Mutations at the interface of a minibinder and a SiaC family protein

The starting design is a helical minibinder of 68 residues that rests its first two helices against its target, a SiaC family regulatory phosphoprotein domain-containing protein from a Crocinitomicaceae bacterium. All structures and effects described here come from computational prediction, not measurement.

Target sequence: MENLSIENTKSTPKVIGNTESCSLIMSGNLFPENSIIFFKPIYNWITELSKNRDQFELEFELNYISSSSVIQILKAMQLVEELYPTEKIKFKWKYEVDDEDIQKLGEEFEKLTKSSMDLIEVDC

Starting binder sequence: SEVIEAVEEVIEETIEELEKKPNIDKIITLLRLVAAFENIKKAGGPGAIEAEEEILRLLRELLAKIRQ

In silico complex, binder last:
Amino acid sequence: MENLSIENTKSTPKVIGNTESCSLIMSGNLFPENSIIFFKPIYNWITELSKNRDQFELEFELNYISSSSVIQILKAMQLVEELYPTEKIKFKWKYEVDDEDIQKLGEEFEKLTKSSMDLIEVDC
Amino acid sequence: SEVIEAVEEVIEETIEELEKKPNIDKIITLLRLVAAFENIKKAGGPGAIEAEEEILRLLRELLAKIRQ
């Protein structure tokens, strides 16, 4: 299977899925016109990778997240937990120190998931 | 079921409202509701009763916050 590469736009993030490292990184702004459609190729890639790999790392570094996209992020994390062993999953949530809302969302995702999550403060 | 459909409608309406007027506390409450709702859809049977009580509590909390 191939790597996933989605270029960023003003309203959608850069997405890099790497089959060798079993990781997906999403960075930038996340307020697509249709969050379900935007996430569909991401869900499909995570699922296809799970057929031959049993570890996964999911990383978010987002400046802005629409309300519907918050729901899709939860569903992506739940999908990873459904398909991969909990002890081989890593979530990474990066946030800027002055963005309390992004930090609070990461803290909530950590409470709602079972896998290891790193809440990572980044400087601008 | 009618309860499931009603909860789905509230979730969709709340998403639409929050896209127009974002509020972190309401978004977190909605997130908790969606998480509980997904558990009930998977569980069925005995676990569904406990999940329904959780959903009703979260739904009441969300509605109270929207009315502020």
């Amino acid at each position: 299977m191939e790597n996933l590469s989605i270029e960023n736009t003003k309203s959608t993030p850069k997405v890099i899925g790497n089959t060798e490292s079993c990781s997906l990184i999403m960075s930038g702004n996340l307020f697509p016109e249709n969050s379900i459609i935007f996430f569909k190729p991401i869900y499909n890639w995570i699922t296809e990778l799970s057929k031959n790999r049993d570890q996964f790392e999911l990383e978010f570094e987002l400046n802005y997240i629409s309300s519907s996209s918050v729901i899709q992020i939860l569903k992506a994390m739940q999908l990873v937990e459904e398909l991969y062993p909990t002890e081989k999953i890593k979530f990474k949530w990066k946030y800027e120190v002055d963005d309390e809302d992004i930090q609070k969302l990461g803290e909530e995702f950590e409470k709602l998931t079972k896998s290891s999550m790193d809440l990572i403060e980044v400087d601008c | 079921s009618e309860v499931i459909e009603a909860v789905e409608e509230v979730i969709e309406e709340t998403i639409e409202e929050l896209e127009k007027k974002p509020n972190i506390d309401k978004i977190i409450t909605l997130l908790r509701l969606v998480a509980a709702f997904e558990n009930i859809k998977k569980a069925g049977g005995p676990g569904a009763i406990e999940a329904e009580e959780e959903i009703l509590r979260l739904l009441r909390e969300l509605l109270a916050k929207i009315r502020q």

On binder helix 1, Ile15, Leu18 and Glu19 meet the start of a target helix at Ser67, Ser68 and Ile71. Binder helix 2 lays Ile27, Leu30, Leu31 and Val34 across a hydrophobic patch formed by target Val70, Ile71, Leu74, Phe109 and Leu112, while Ile24, Ile28 and Arg32 follow the target helix carrying Asp101 through Glu108. All mutations are in the binder. Each mutant is made from and compared with the template, the best design so far, which changes only where stated.

The first mutant combines E19L and I27Y. Glu19 hydrogen-bonds to the backbone of target Ser67 and Ser68, and Ile27 packs against Val70. With these mutations in place, predicted binding is far weaker than for the template. No reliable pose emerges. Leucine cannot accept those hydrogen bonds, and tyrosine may be too bulky beside Val70.

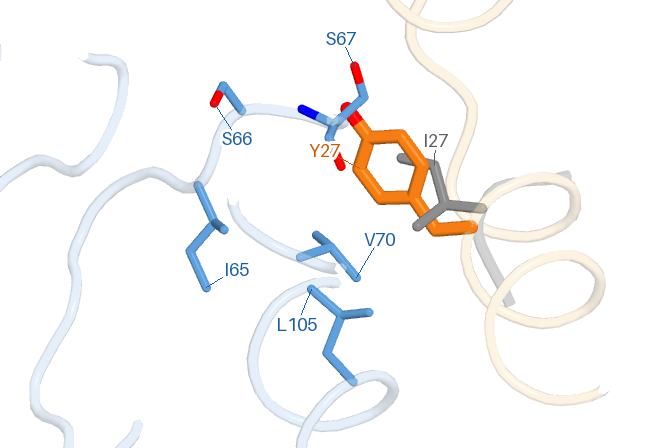
I27Y near target Ser67, Val70 and Leu105, with the old side chain gray, the new one orange and target residues blue. Throughout, dashed lines are the polar contacts of just the one model drawn; a bond that most other predictions lack is treated as absent in the text.

L18Q, L31F and V34Y replace a leucine whose backbone bonds to target Ser67, a leucine set among Val70, Leu74, Phe109 and Leu112, and a valine on Ile71 and Leu74. Computed binding after these mutations is weaker. Gln18 rests on Ser67, Phe31 adds Glu108 and Tyr34 adds Lys75, but binder Leu30 leaves Ile71. The rings may hold helix 2 away from the patch.

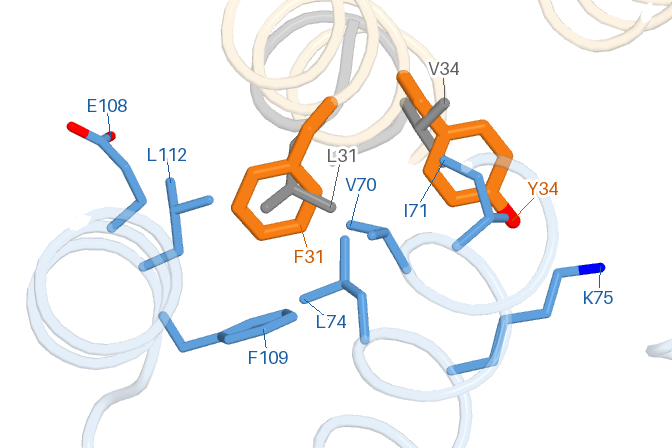
L31F and V34Y with target Val70, Ile71, Leu74, Lys75, Phe109 and Leu112.

E19N and I28K alter the glutamate at target Ser67 and Ser68 and the isoleucine against Glu108. This mutant is predicted to underperform the template by a wide margin, and its placement is uncertain. Asparagine can hydrogen-bond but is neutral, suggesting that charge matters at position 19, although Lys28 could also be responsible.

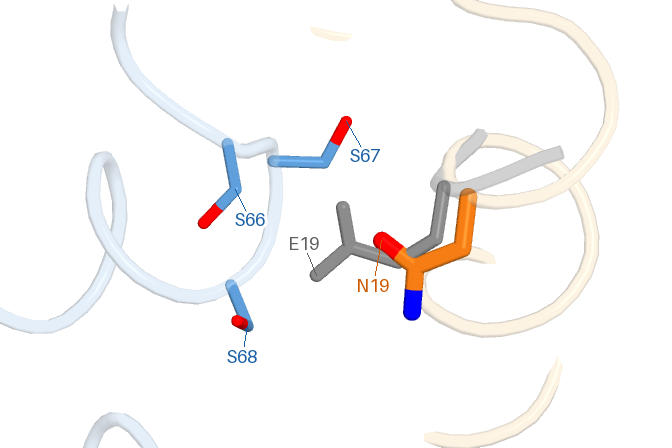
E19N beside target Ser66, Ser67 and Ser68.

L18Y and E19R change both residues that hydrogen-bond to target Ser67. The expected outcome is a greatly destabilized complex. Tyr18 lies against Ser67, while Arg19 finds no lasting partner. The start of a helix typically exposes backbone NH groups and a partial positive charge, which would suit a carboxylate and disfavor arginine.

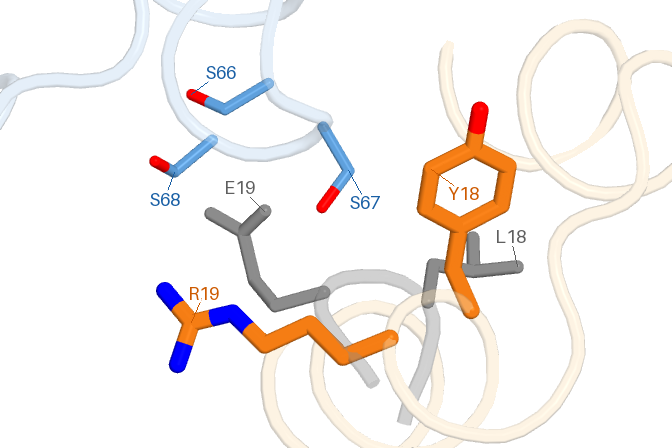
E19R and L18Y near target Ser66, Ser67 and Ser68.

E19Y is next joined by I24L, at an isoleucine touching target Asp101, Lys104 and Leu105, and by I28L, at the contact with Glu108. The combination weakens predicted affinity. Both leucines retain their predecessors' partners, but Tyr19 makes no stable contact and binder Leu18 loses its bond to Ser67. The missing hydrogen bonds are the likeliest cost.

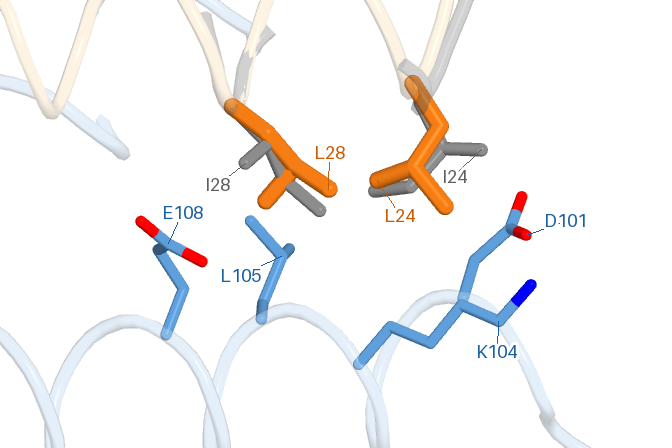
I24L and I28L along target Asp101, Lys104, Leu105 and Glu108.

I28M and E38Q replace the isoleucine on target Glu108 and a glutamate that only grazes Lys75 and Gln78. Relative to the template, this binder shows a loss of modelled affinity. Met28 extends to Lys104 and Leu105, and Gln38 settles against Gln78. These added contacts do not explain the decline.

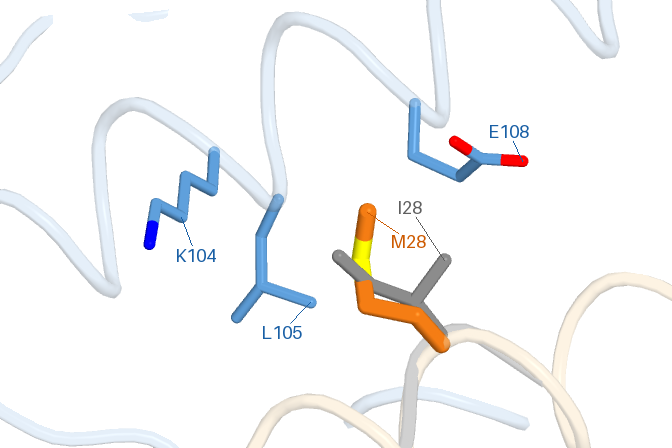
I28M with target Lys104, Leu105 and Glu108.

I24L returns with K41V. Ile24 sits against target Asp101, Lys104 and Leu105, whereas Lys41 has no regular partner. With this pair in place, predicted binding is stronger, and the mutant becomes the template. Leu24 keeps the same neighbors, Val41 stays clear of the target, and binder Leu31 gains Ile71. Leucine's preference for helices may help, as may removing a charge at 41, but the contacts do not settle the cause.

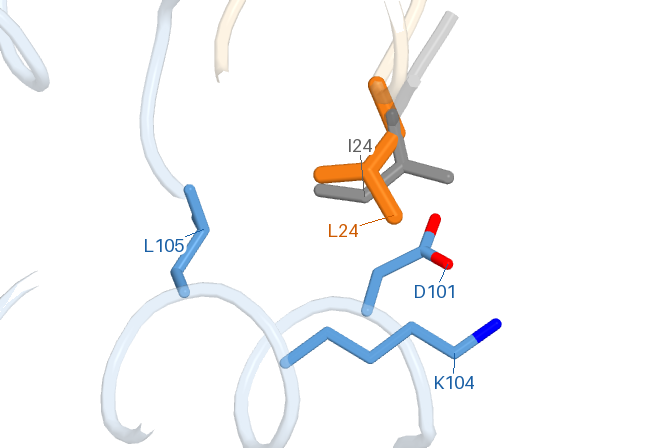
I24L against target Asp101, Lys104 and Leu105.

L18W, L31N and E38S affect the backbone contact with target Ser67, the center of the hydrophobic patch and a contact with Gln78, respectively. Computed binding after these mutations is much weaker. The binder cannot be placed with confidence. Burying a polar amide among Val70, Leu74 and Phe109 is a plausible penalty, though it is not tested alone.

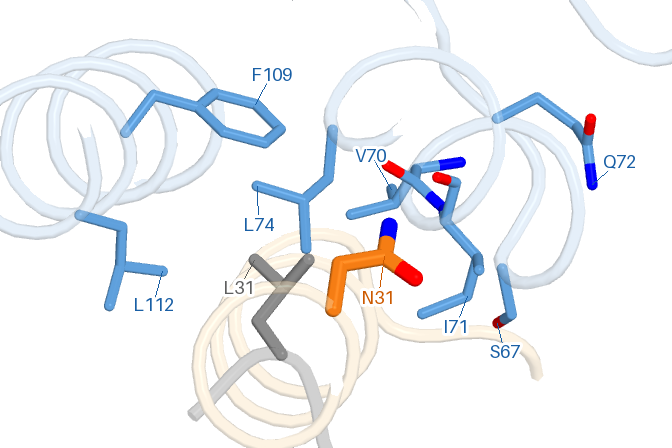
L31N, overlaid on the template's pose, among target Val70, Ile71, Leu74, Phe109 and Leu112.

I15A shortens the residue packed against target Ser68 and Ile71, and A51D changes a helix 3 position without target contacts. The mutant's predicted binding falls short of the template's. Ala15 merely brushes the surface and Asp51 remains unengaged, so lost packing over Ile71 is the simplest reading.

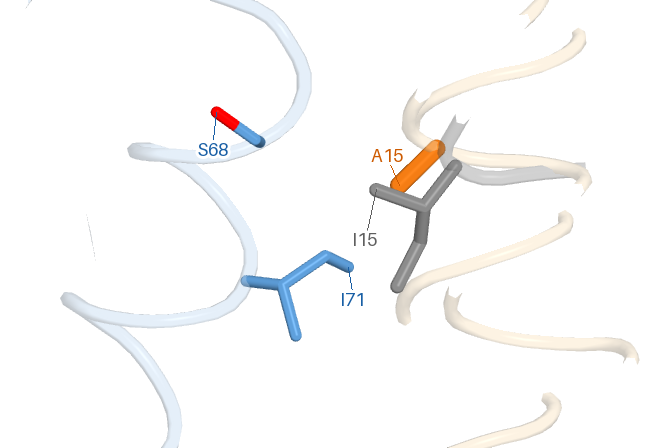
I15A beside target Ser68 and Ile71.

E19H, I28H and A35H replace the glutamate bonded to target Ser67 and Ser68, the isoleucine on Glu108 and an alanine just within reach of Leu74, Gln78 and Leu112. The modelled outcome is a strongly destabilized complex, with no dependable pose. Losing the carboxylate may again contribute, and the histidine rings could crowd helix 2.

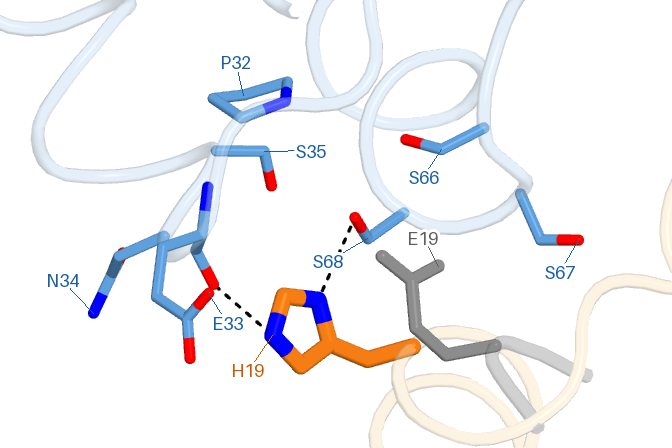
E19H near target Pro32 through Ser35 and Ser66 through Ser68.

E19D shortens that same glutamate, and E38M replaces the glutamate resting on target Gln78. The pair improves predicted affinity and is carried forward in the template. Asp19 bonds to the Ser67 backbone, and Met38 spans Lys75 and Gln78. Binder Leu31 trades Ile71 for Glu108 and Leu112, while Ala35 closes on Leu74. Aspartate preserves the negative charge and methionine can lie along the hydrocarbon portions of polar side chains, so either could contribute.

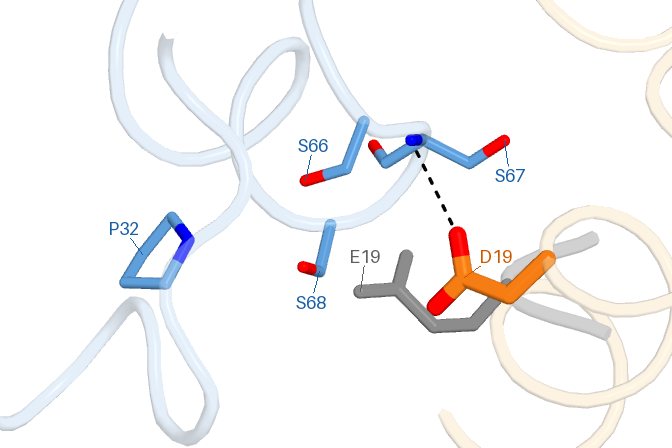
E19D with target Pro32, Ser66, Ser67 and Ser68.

D19Y and L31G remove the aspartate bonded to target Ser67 and the leucine central to the hydrophobic patch. Compared with the template, the binder shows a large loss of expected affinity. It adopts no convincing pose. Glycine probably leaves a cavity and loosens helix 2, compounding the loss of the carboxylate.

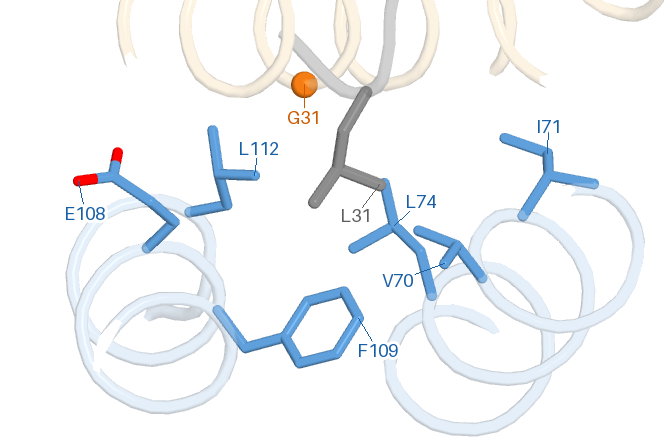
L31G among target Val70, Ile71, Leu74, Glu108, Phe109 and Leu112.

D19E restores glutamate at the contact with target Ser67, while K26R and V41K change residues with no persistent target contact. With these in place, predicted binding is far weaker. Glu19 regains its bonds to Ser68 and neither basic residue engages the target, but binder Leu31 slips from Glu108 and Ala35 from Leu74. Earlier templates accommodate both Glu19 and Lys41, and the contacts leave the size of the drop unexplained.

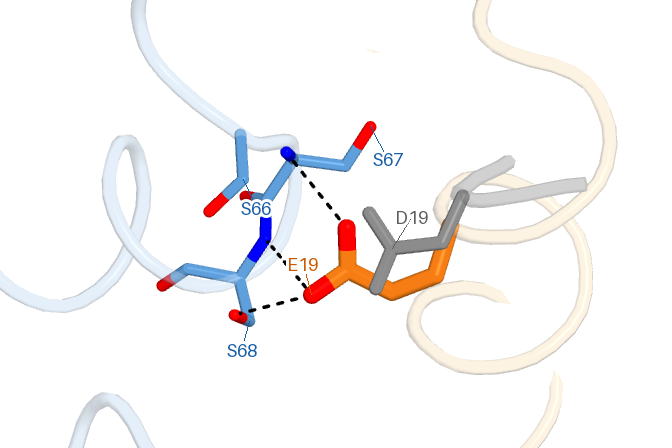
D19E beside target Ser66, Ser67 and Ser68.

L18F and L24V replace a leucine now just skimming target Ser67 and the leucine on Asp101, Lys104 and Leu105. Modelled binding after these mutations is weaker. Phe18 packs against Ser67, Val24 loses Lys104, and binder Asp25 forms a salt bridge to that lysine. Binder Ile15 leaves Ile71 and Asp19 loses its bond to Ser67, suggesting that helix 1 is displaced, perhaps by the ring.

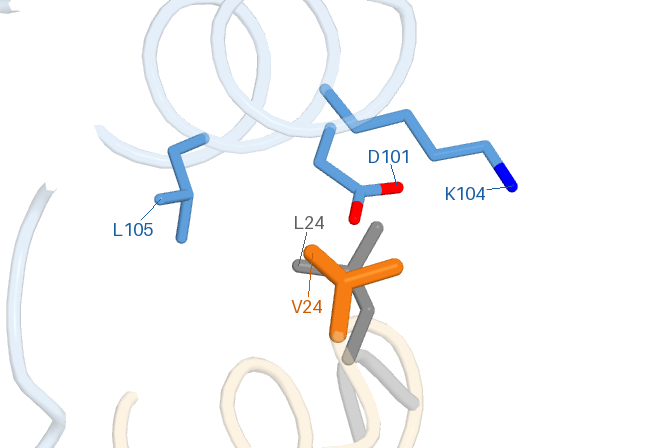
L24V with target Asp101, Lys104 and Leu105.

L24I, L30P and K42N alter that same Leu24, the leucine on target Ile71 and a lysine at the fringe near Glu82. The mutant is predicted to underperform the template greatly. Ile24 misses Lys104, Pro30 makes no lasting contact, Asn42 remains marginal, and binder Val34 leaves Leu74. Proline, which disrupts backbone hydrogen bonding within a helix, is the likely main cause.

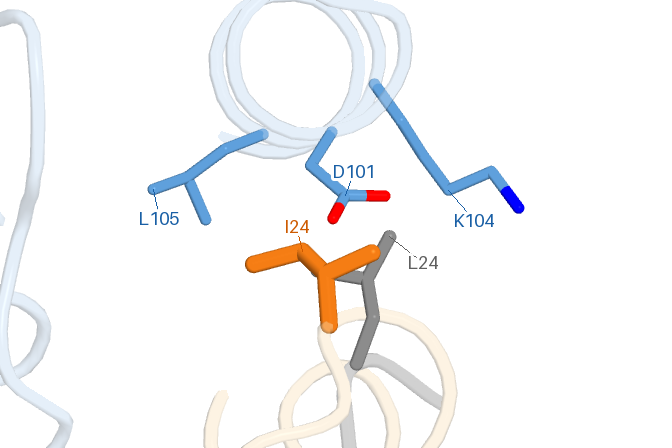
L24I near target Asp101, Lys104 and Leu105.

L18A and L30A trim the leucines beside target Ser67 and Ile71. The computed outcome is a much less stable complex. Ala18 makes a backbone bond to Ser67, but Ala30 scarcely reaches Ile71, and binder Ala35 and Met38 lose Leu74 and Lys75, respectively. The leucines may both cover the target and brace the binder's helices.

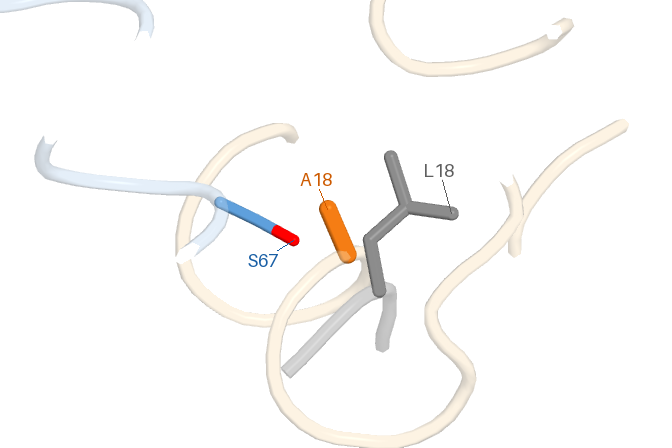
L18A beside target Ser67.

L31V, A35Y and K42Y change the central leucine, the alanine on target Leu74 and Leu112, and the lysine near Glu82. Together they sharply weaken predicted affinity. Val31 hardly reaches the patch and Tyr42 has no partner, although Tyr35 adds Gln78 and a bond to the Leu112 backbone. A shorter central residue beside a bulky neighbor probably prevents close seating.

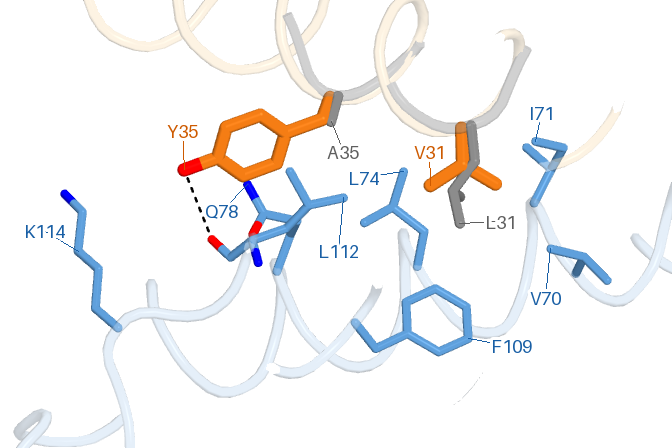
L31V and A35Y with target Val70, Leu74, Gln78, Phe109 and Leu112.

I27L, L31M and A35S replace the isoleucine on target Ser67 and Val70, the central leucine and the alanine on Leu74 and Leu112. This binder shows a gain in predicted affinity and becomes the template. Leu27 keeps the same partners, Met31 exchanges Leu74 for Leu105, and Ser35 hydrogen-bonds to Gln78 while touching Leu112. Binder Asp19 also gains the Ser68 backbone. Flexible methionine may fit the patch more closely while serine satisfies its polar rim, though their contributions are not separated.

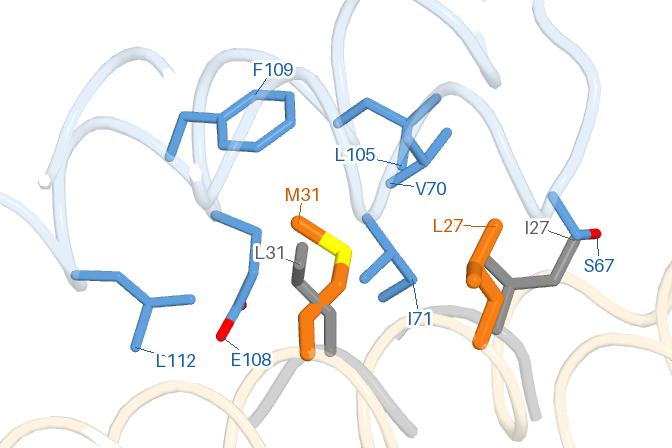
L31M and I27L among target Ser67, Val70, Leu105, Glu108, Phe109 and Leu112.

L18S, I28N and R32Y replace the leucine whose backbone bonds to target Ser67, the isoleucine on Glu108 and the arginine that forms a salt bridge with Glu108 near Lys111. With these mutations in place, expected binding is far weaker. No trustworthy pose is found. Losing both packing and charge pairing at Glu108 probably outweighs any relief of repulsion from Lys111.

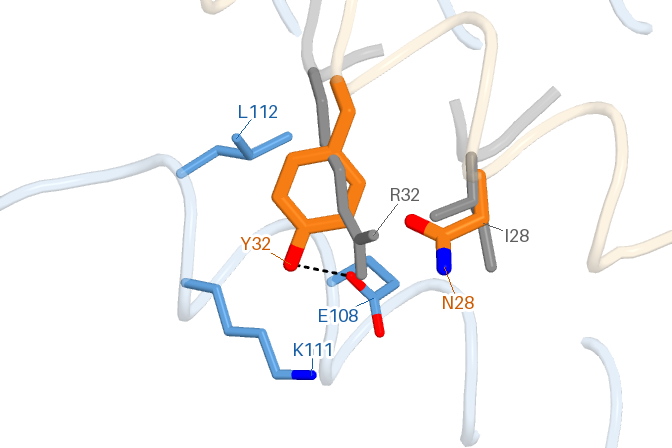
R32Y and I28N near target Glu108, Lys111 and Leu112.

The best design overall carries E19D, I24L, I27L, L31M, A35S, E38M and K41V. It is predicted to bind far better than the starting design, with a confidently modelled interface.

Final binder sequence: SEVIEAVEEVIEETIEELDKKPNLDKLITLMRLVSAFMNIVKAGGPGAIEAEEEILRLLRELLAKIRQ

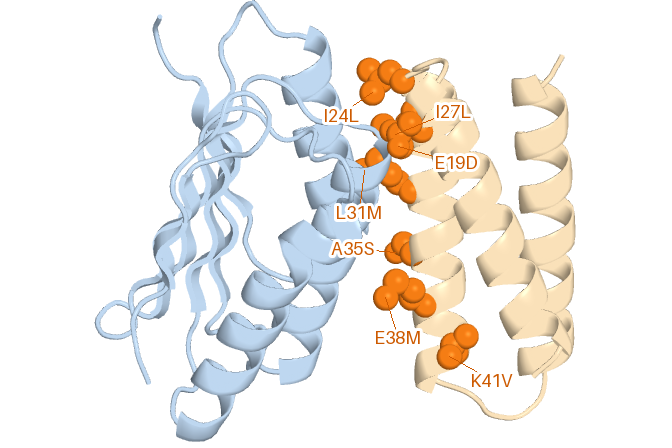
The final complex, with the target pale blue, the binder pale orange and side chains that differ from the start shown as orange spheres.

The predictions favor a carboxylate at binder position 19, aspartate in the best design, facing the backbone of target Ser67 and Ser68. They favor methionine or leucine at 31 over Val70, Phe109 and Leu112, surrounded by aliphatic side chains at 15, 18, 24, 27, 30 and 34. At the rim, the preferred arrangement has Ile28 and Arg32 on target Glu108, a small residue such as serine at 35 beside Gln78, and methionine at 38 across Lys75 and Gln78.

Because every mutant combines mutations, these preferences are inferences. The predictions argue against neutral or positive residues at 19, short or polar residues at 31, alanine at 15 or 30, proline within helix 2 and added aromatic rings along the binding face, even where those rings make new contacts.